Designing a minibinder for a bacterial decarboxylase

The target is a bacterial 2-oxo-4-hydroxy-4-carboxy-5-ureidoimidazoline decarboxylase, an enzyme of uric acid breakdown.

Target sequence: MTGERLAGYINSLPDHRARTALARCCGSRHWVDAMLAARPFPSDAALFAAAEREWWALRREDWLEAFGHHPRIGERASDPWARSEQAGVRGAGAGAGDETRAALAQGNREYEDRFGYVFLICATAKSAGEMLDALRGRLANDPATELRVAAGEQAKITRLRLDKVTAS

The starting design is a minibinder of 66 residues: QFEKYLPLYTERPQRLIRRIVELYQEGDEAARRYLSSLSAEDIDVLMSFFKFHSPEYYKWLKRLLQ

Predicted complex (target, then binder):
Amino acid sequence: MTGERLAGYINSLPDHRARTALARCCGSRHWVDAMLAARPFPSDAALFAAAEREWWALRREDWLEAFGHHPRIGERASDPWARSEQAGVRGAGAGAGDETRAALAQGNREYEDRFGYVFLICATAKSAGEMLDALRGRLANDPATELRVAAGEQAKITRLRLDKVTAS
Amino acid sequence: QFEKYLPLYTERPQRLIRRIVELYQEGDEAARRYLSSLSAEDIDVLMSFFKFHSPEYYKWLKRLLQ
């Protein structure tokens, strides 16, 4: 079951369907092109290794393209995968959540003003408070450090989304 | 709307998607005529894109293609 299921599925798709599936995972055109060019993948491990390798081979503008496809933490997302990933933010809303969501909204504005792209964090299994703490800590990073941290969060999101491609 | 996703695709899918968005505003008959001029591969491109990005457009296109 595991080990070749994702690779077999992606390998079997016509180019345009594979492109759509990969684009759901990472919104960088150059990453999507590189993954398509790397088909066929001999295993899931090979696919994941290619996903990682091609992501870290990209330039700044390619990373920023991918970041631009994410909603701000705390905003309503139309994309089901993005909505599921932020479930912890919604779960914090029952009493103190309005204050935390307001703080996240303010933090998002400060982050975007400072760095020029949305605050990106792999939110699965994180509370709203944990995300707010991470945001506040990362605001102190110099821009080069923060860009690499954000790219690392995108890589985590890409991996989680790749796992979802065959789950439905 | 969909413009931020289009750079992820090559030029022909981009043209197909943009035209469908325009035709959504114009009405069903114009859209049916356009769809009837497309290859099966072109139709699959549109259906694959909208299945993920817009249940509204996906359902609309399915209805027109029946």

The site comprises the target's helical residues His16, Arg17, Arg19, Thr20, Ala23, Arg24, Arg29, Glu65 and His69, along with loop residues Gly27 and Ser28. The binder meets it with helix 1, the loop that follows, and helix 4. All structures and binding effects here are computed, and none has been measured. Each trial makes one mutation in the baseline, meaning the best design so far.

1. Q: Is the Asp44→Ser variant predicted to hold onto the target as well as the starting design?

A: No, it is predicted to hold on less well. In binder helix 4, Asp44 packs against the target's His16, hydrogen-bonds to it and forms a salt bridge with Arg17. Serine is shorter and uncharged, so it cannot make that bridge. The variant has no reliable pose, which leaves this explanation an inference. Asp44 stays.

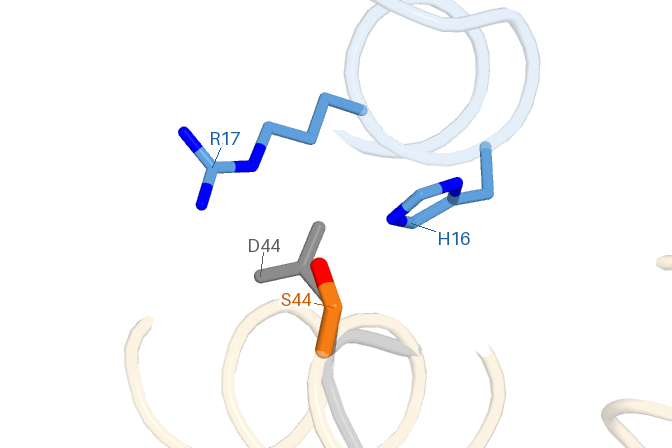
Asp44→Ser laid onto the baseline pose near His16 and Arg17, with the old side chain gray, the new one orange and target residues blue. The close-ups each come from a single predicted structure, whose polar contacts are dashed; the text counts only contacts that most of the models share.

2. Q: What is the net predicted effect on binding of Asp44→Asn?

A: A net predicted loss. Asparagine keeps aspartate's size and can still hydrogen-bond, yet this variant cannot be placed confidently on the target either. Both replacements remove the negative charge, suggesting that the pairing with the target's Arg17 matters. The baseline is unchanged.

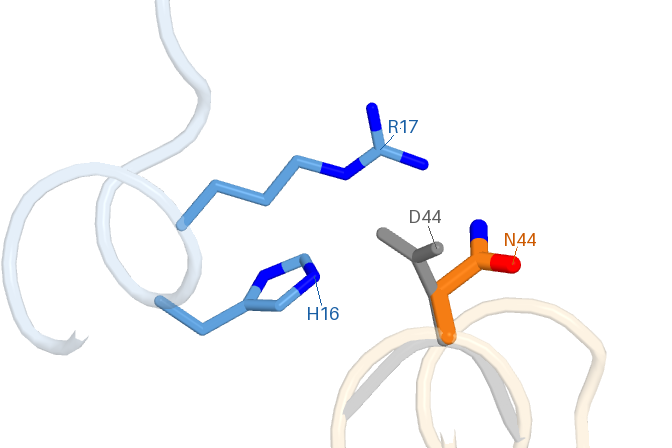
Asp44→Asn superposed on the baseline pose, with the target's His16 and Arg17.

3. Q: Quick check on Ser48→Asp: predicted gain, loss or wash?

A: Gain. Ser48, a turn along helix 4 from Asp44, only grazes the target's His16, Arg17 and Thr20. Aspartate packs against Thr20 and hydrogen-bonds to it. Its longer reach probably helps, and a negative charge may suit this arginine-rich surface. Asp48 joins the baseline.

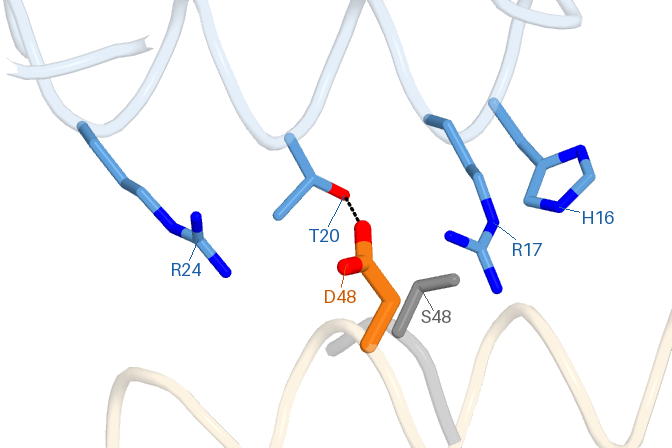
Ser48→Asp beside the target's His16, Arg17, Thr20 and Arg24.

4. Q: If we make Glu41→Leu, do we lose predicted affinity?

A: Yes, predicted affinity falls sharply. Glu41 in helix 4 only brushes the target's His16, and the leucine variant has no dependable pose. So faint a contact does not explain the loss, though a hydrophobic group may be a poor substitute for an acid at this polar edge. Glu41 is kept.

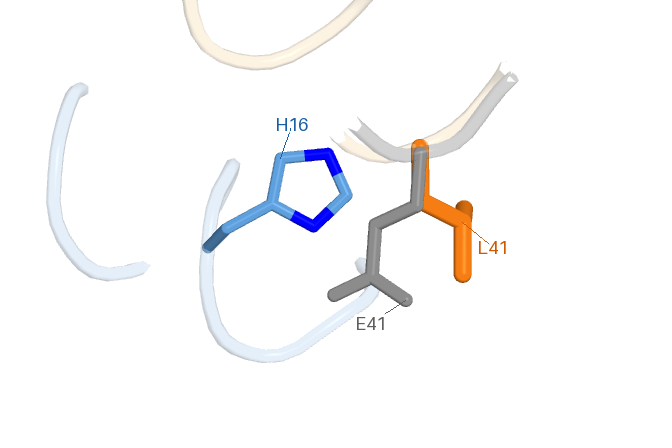
Glu41→Leu laid onto the baseline pose near the target's His16.

5. Q: Does the Pro7→Glu variant still hold on as well in the model?

A: No, its modelled hold is far weaker. Pro7 in helix 1 hydrogen-bonds through its backbone to the target's Arg29, and with glutamate no convincing pose emerges. Any residue has a backbone carbonyl, so proline's contribution may be the local shape its ring imposes. The mutation is dropped.

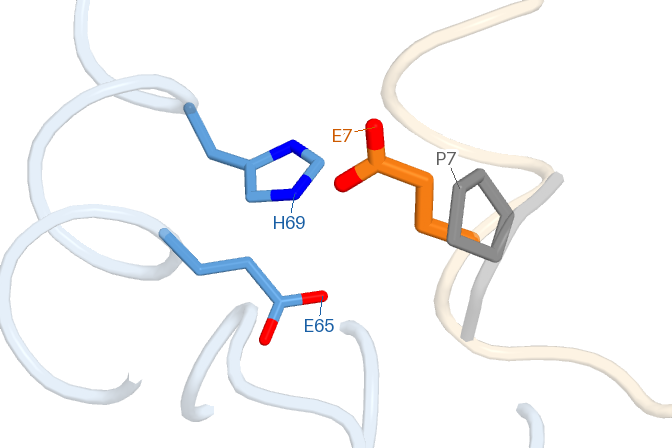
Pro7→Glu superposed on the baseline pose, with the target's Glu65 and His69.

6. Q: What does Pro7→Phe do to computed binding overall?

A: It brings a large computed loss. The pose is again uncertain, so the fate of the backbone bond to the target's Arg29 is unknown. An aromatic ring serves no better than an acid, consistent with a need for proline's compact, rigid shape. Pro7 remains.

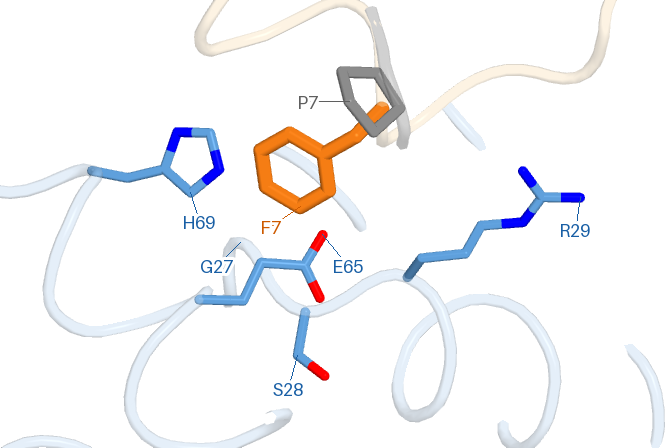
Pro7→Phe laid onto the baseline pose near the target's Gly27, Ser28, Arg29, Glu65 and His69.

7. Q: Is Pro13→Asp a predicted gain, loss or wash?

A: A gain. Pro13 in helix 2 has no lasting target contact, and aspartate only skims the target's His16. The clearer changes lie elsewhere: binder Tyr9 regains the hydrogen bond to Thr20 that it has in the starting design, and binder Phe52 now packs against Thr20 too. The benefit is probably indirect, through how the binder sits. Asp13 is carried forward.

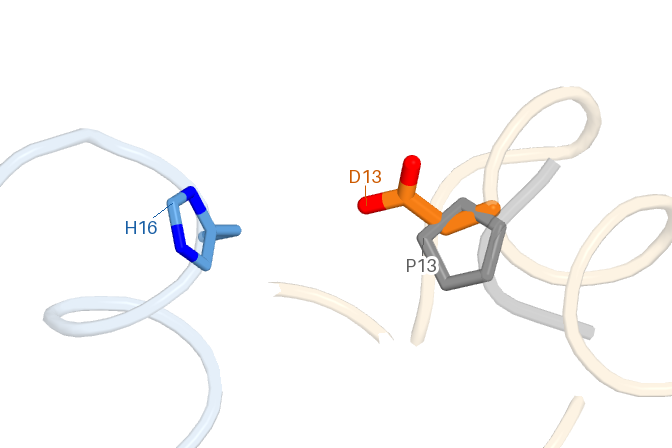
Pro13→Asp near the target's His16.

8. Q: Does Gln14→Gly cost predicted affinity?

A: Yes, predicted affinity falls. Gln14 in helix 2 lightly touches the target's Arg29, while glycine makes no consistent contact. Binder Tyr9 and Phe52 lose the Thr20 contacts just gained. New ones appear, from Asp44 to the target's Arg17, Asp48 to Arg24 and Phe52 to Asp79, but evidently do not compensate. Flexible glycine may loosen the helix. Gln14 stays.

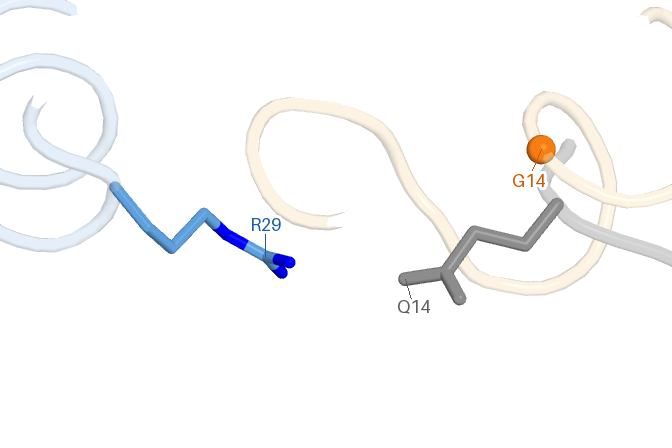
Gln14→Gly beside the target's Arg29.

9. Q: Is the Pro7→Lys variant expected to grip the target as well as the baseline?

A: No, its expected grip is weaker. Lysine preserves the backbone hydrogen bond to the target's Arg29, and binder Leu8 even adds packing against His69, so the contacts do not account for the loss. Acidic, aromatic and basic replacements all fall short, again pointing toward proline's shape. Pro7 is retained.

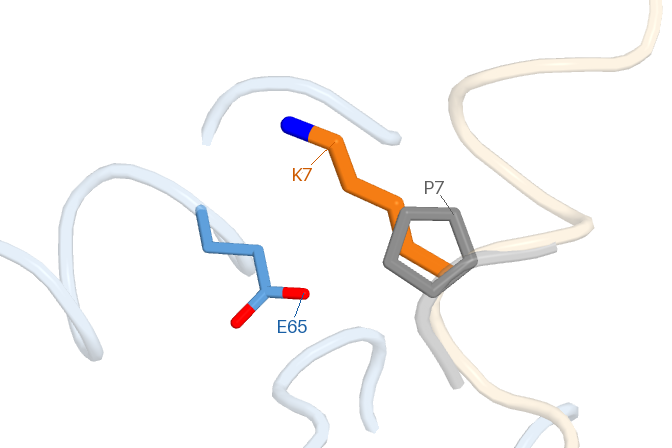
Pro7→Lys near the target's Glu65.

10. Q: What is the net effect of His53→Trp on modelled binding?

A: A large modelled gain. His53 in helix 4 has no steady contact with the target, whereas tryptophan packs against the target's Arg24, which binder Phe52 also touches. The larger ring plausibly bridges a gap, and aromatic faces suit both arginine's aliphatic stem and its flat, charged tip. Trp53 enters the baseline.

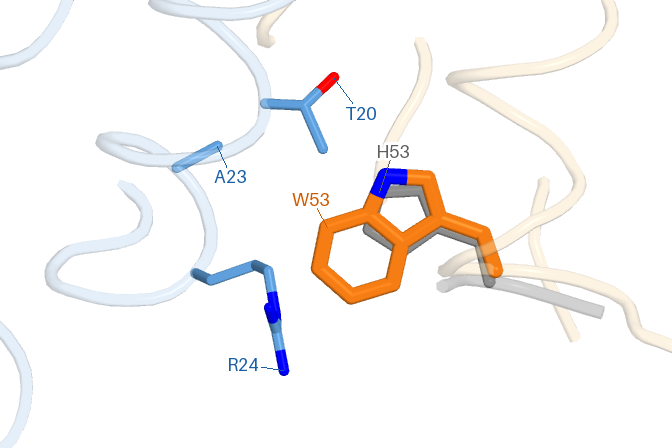
His53→Trp with the target's Thr20, Ala23 and Arg24.

11. Q: Quick check on Leu8→Thr: computed gain, loss or wash?

A: A large loss. Leu8 in helix 1 nestles against the target's Ala23, Gly27, Ser28 and Arg29, while its backbone hydrogen-bonds to Arg19. The threonine variant has no trustworthy pose. Shorter and more polar, threonine probably cannot fill the space that leucine does. Leu8 stays.

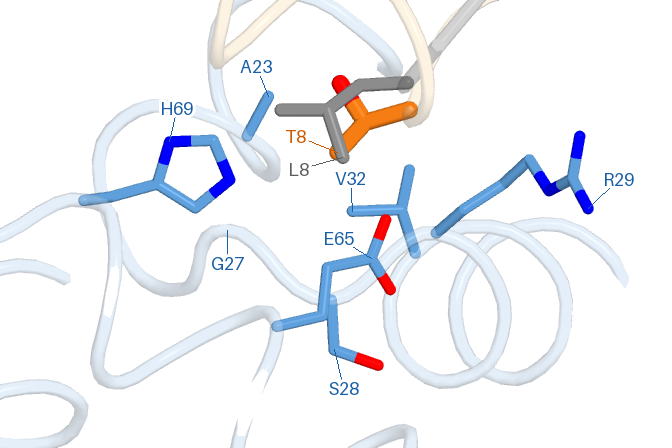
Leu8→Thr among the target's Ala23, Gly27, Ser28, Arg29, Val32, Glu65 and His69.

12. Q: If we make Leu8→Pro, is affinity predicted to drop?

A: Yes, and steeply. Proline keeps the backbone bond to the target's Arg19 and the packing on Ala23 and Gly27, but trades Ser28 and Arg29 for Val32 and His69. The binder shifts: Tyr9 stops packing on Arg19, and Asp48 loses its packing on Arg17 and its hydrogen bond to Thr20. As with threonine, leucine's size and shape seem to be missed. The baseline stands.

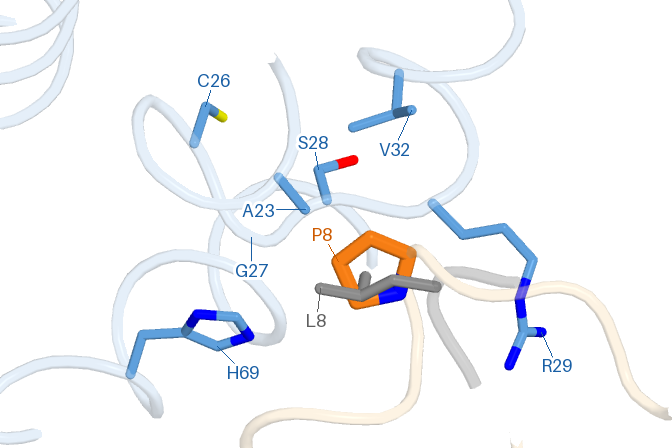
Leu8→Pro among the target's Ala23, Cys26, Gly27, Ser28, Arg29, Val32 and His69.

13. Q: Is the Glu41→Asp variant predicted to hold on as well as before?

A: Yes, about as well. Both acids make only glancing contact with the target's His16. Set beside the leucine result, this suggests that charge or polarity matters more here than length. With no clear advantage to changing it, Glu41 remains.

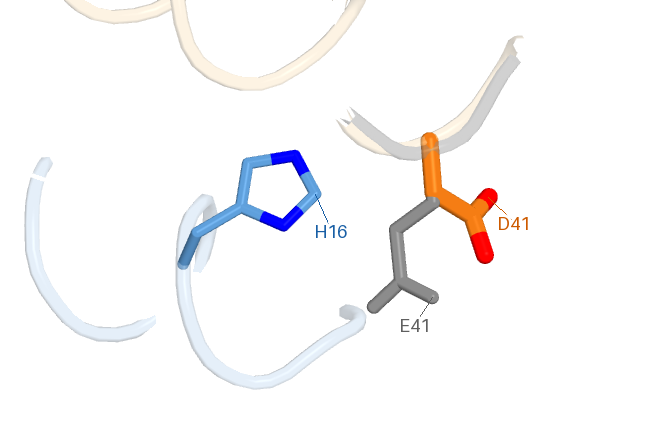
Glu41→Asp near the target's His16.

14. Q: What is the net predicted effect on binding of Phe52→Tyr?

A: Essentially none. Either ring packs from helix 4 against the target's Thr20 and Arg24, and tyrosine's hydroxyl adds no hydrogen bond to the target. The shared aromatic ring appears to do the work. The baseline keeps Phe52.

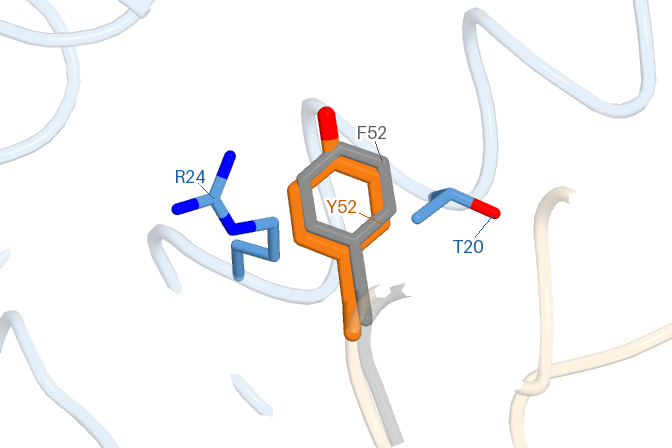
Phe52→Tyr against the target's Thr20 and Arg24.

15. Q: Is Asp13→Thr a modelled gain, loss or wash?

A: A wash. The faint contact with the target's His16 disappears at no evident cost. The earlier benefit at this helix 2 position may therefore owe more to removing proline than to adding a charge. Asp13 is kept.

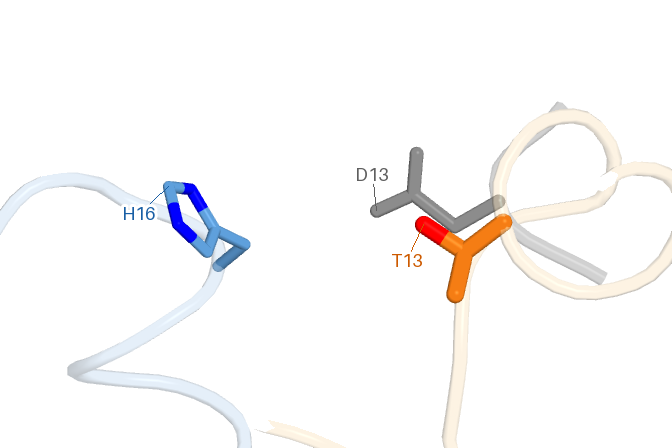
Asp13→Thr near the target's His16.

16. Q: If we make Asp44→Asn in the present baseline, do we lose predicted affinity?

A: Yes, predicted affinity falls heavily. Asparagine merely grazes the target's His16, giving up aspartate's hydrogen bond and packing there as well as the salt bridge to Arg17. Even with Asp48 nearby, the charge at position 44 appears to be needed. Asp44 stays.

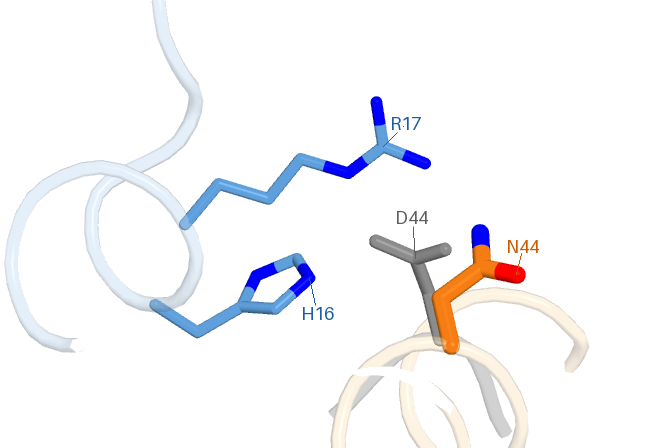
Asp44→Asn beside the target's His16 and Arg17.

The best design overall is the one from trial 10, combining Pro13→Asp, Ser48→Asp and His53→Trp. It is predicted to bind far better than the starting design, and its interface is modelled with confidence.

Final sequence: QFEKYLPLYTERDQRLIRRIVELYQEGDEAARRYLSSLSAEDIDVLMDFFKFWSPEYYKWLKRLLQ

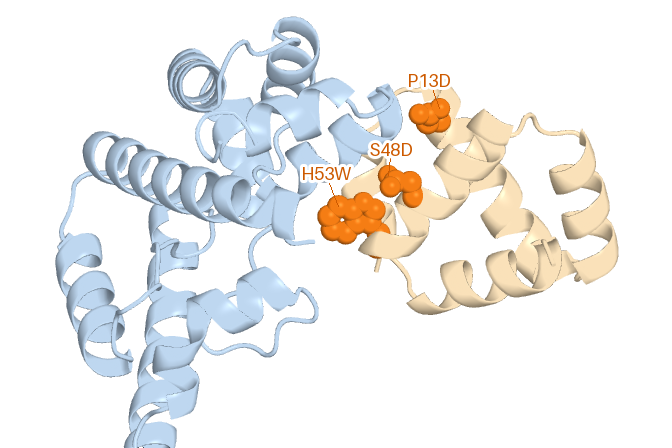
The whole final complex, with the target pale blue, the binder pale orange and side chains that differ from the start as orange spheres.

Q: What does this target want from a binder?

A: The predictions favor two contact patches. In the first, binder Leu8 supplies a sizable hydrophobic side chain against the target's Ala23 and Gly27 to Arg29, and proline is the preferred residue beside it at position 7. Binder Lys4 and Tyr5 rest on His69, and Tyr9 engages Arg19, Thr20 and Arg29, though these three positions are not varied.

In the second patch, along helix 4, the predictions favor acids followed by aromatics: Asp44 for the target's His16 and Arg17, Asp48 for Thr20, phenylalanine or tyrosine at 52 over Thr20 and Arg24, and Trp53 against Arg24. At the margins, either acid suits position 41, and aspartate or threonine suits 13. The predictions argue against neutralizing Asp44, shrinking Leu8, replacing Pro7, or placing leucine at 41, proline at 13 or glycine at 14.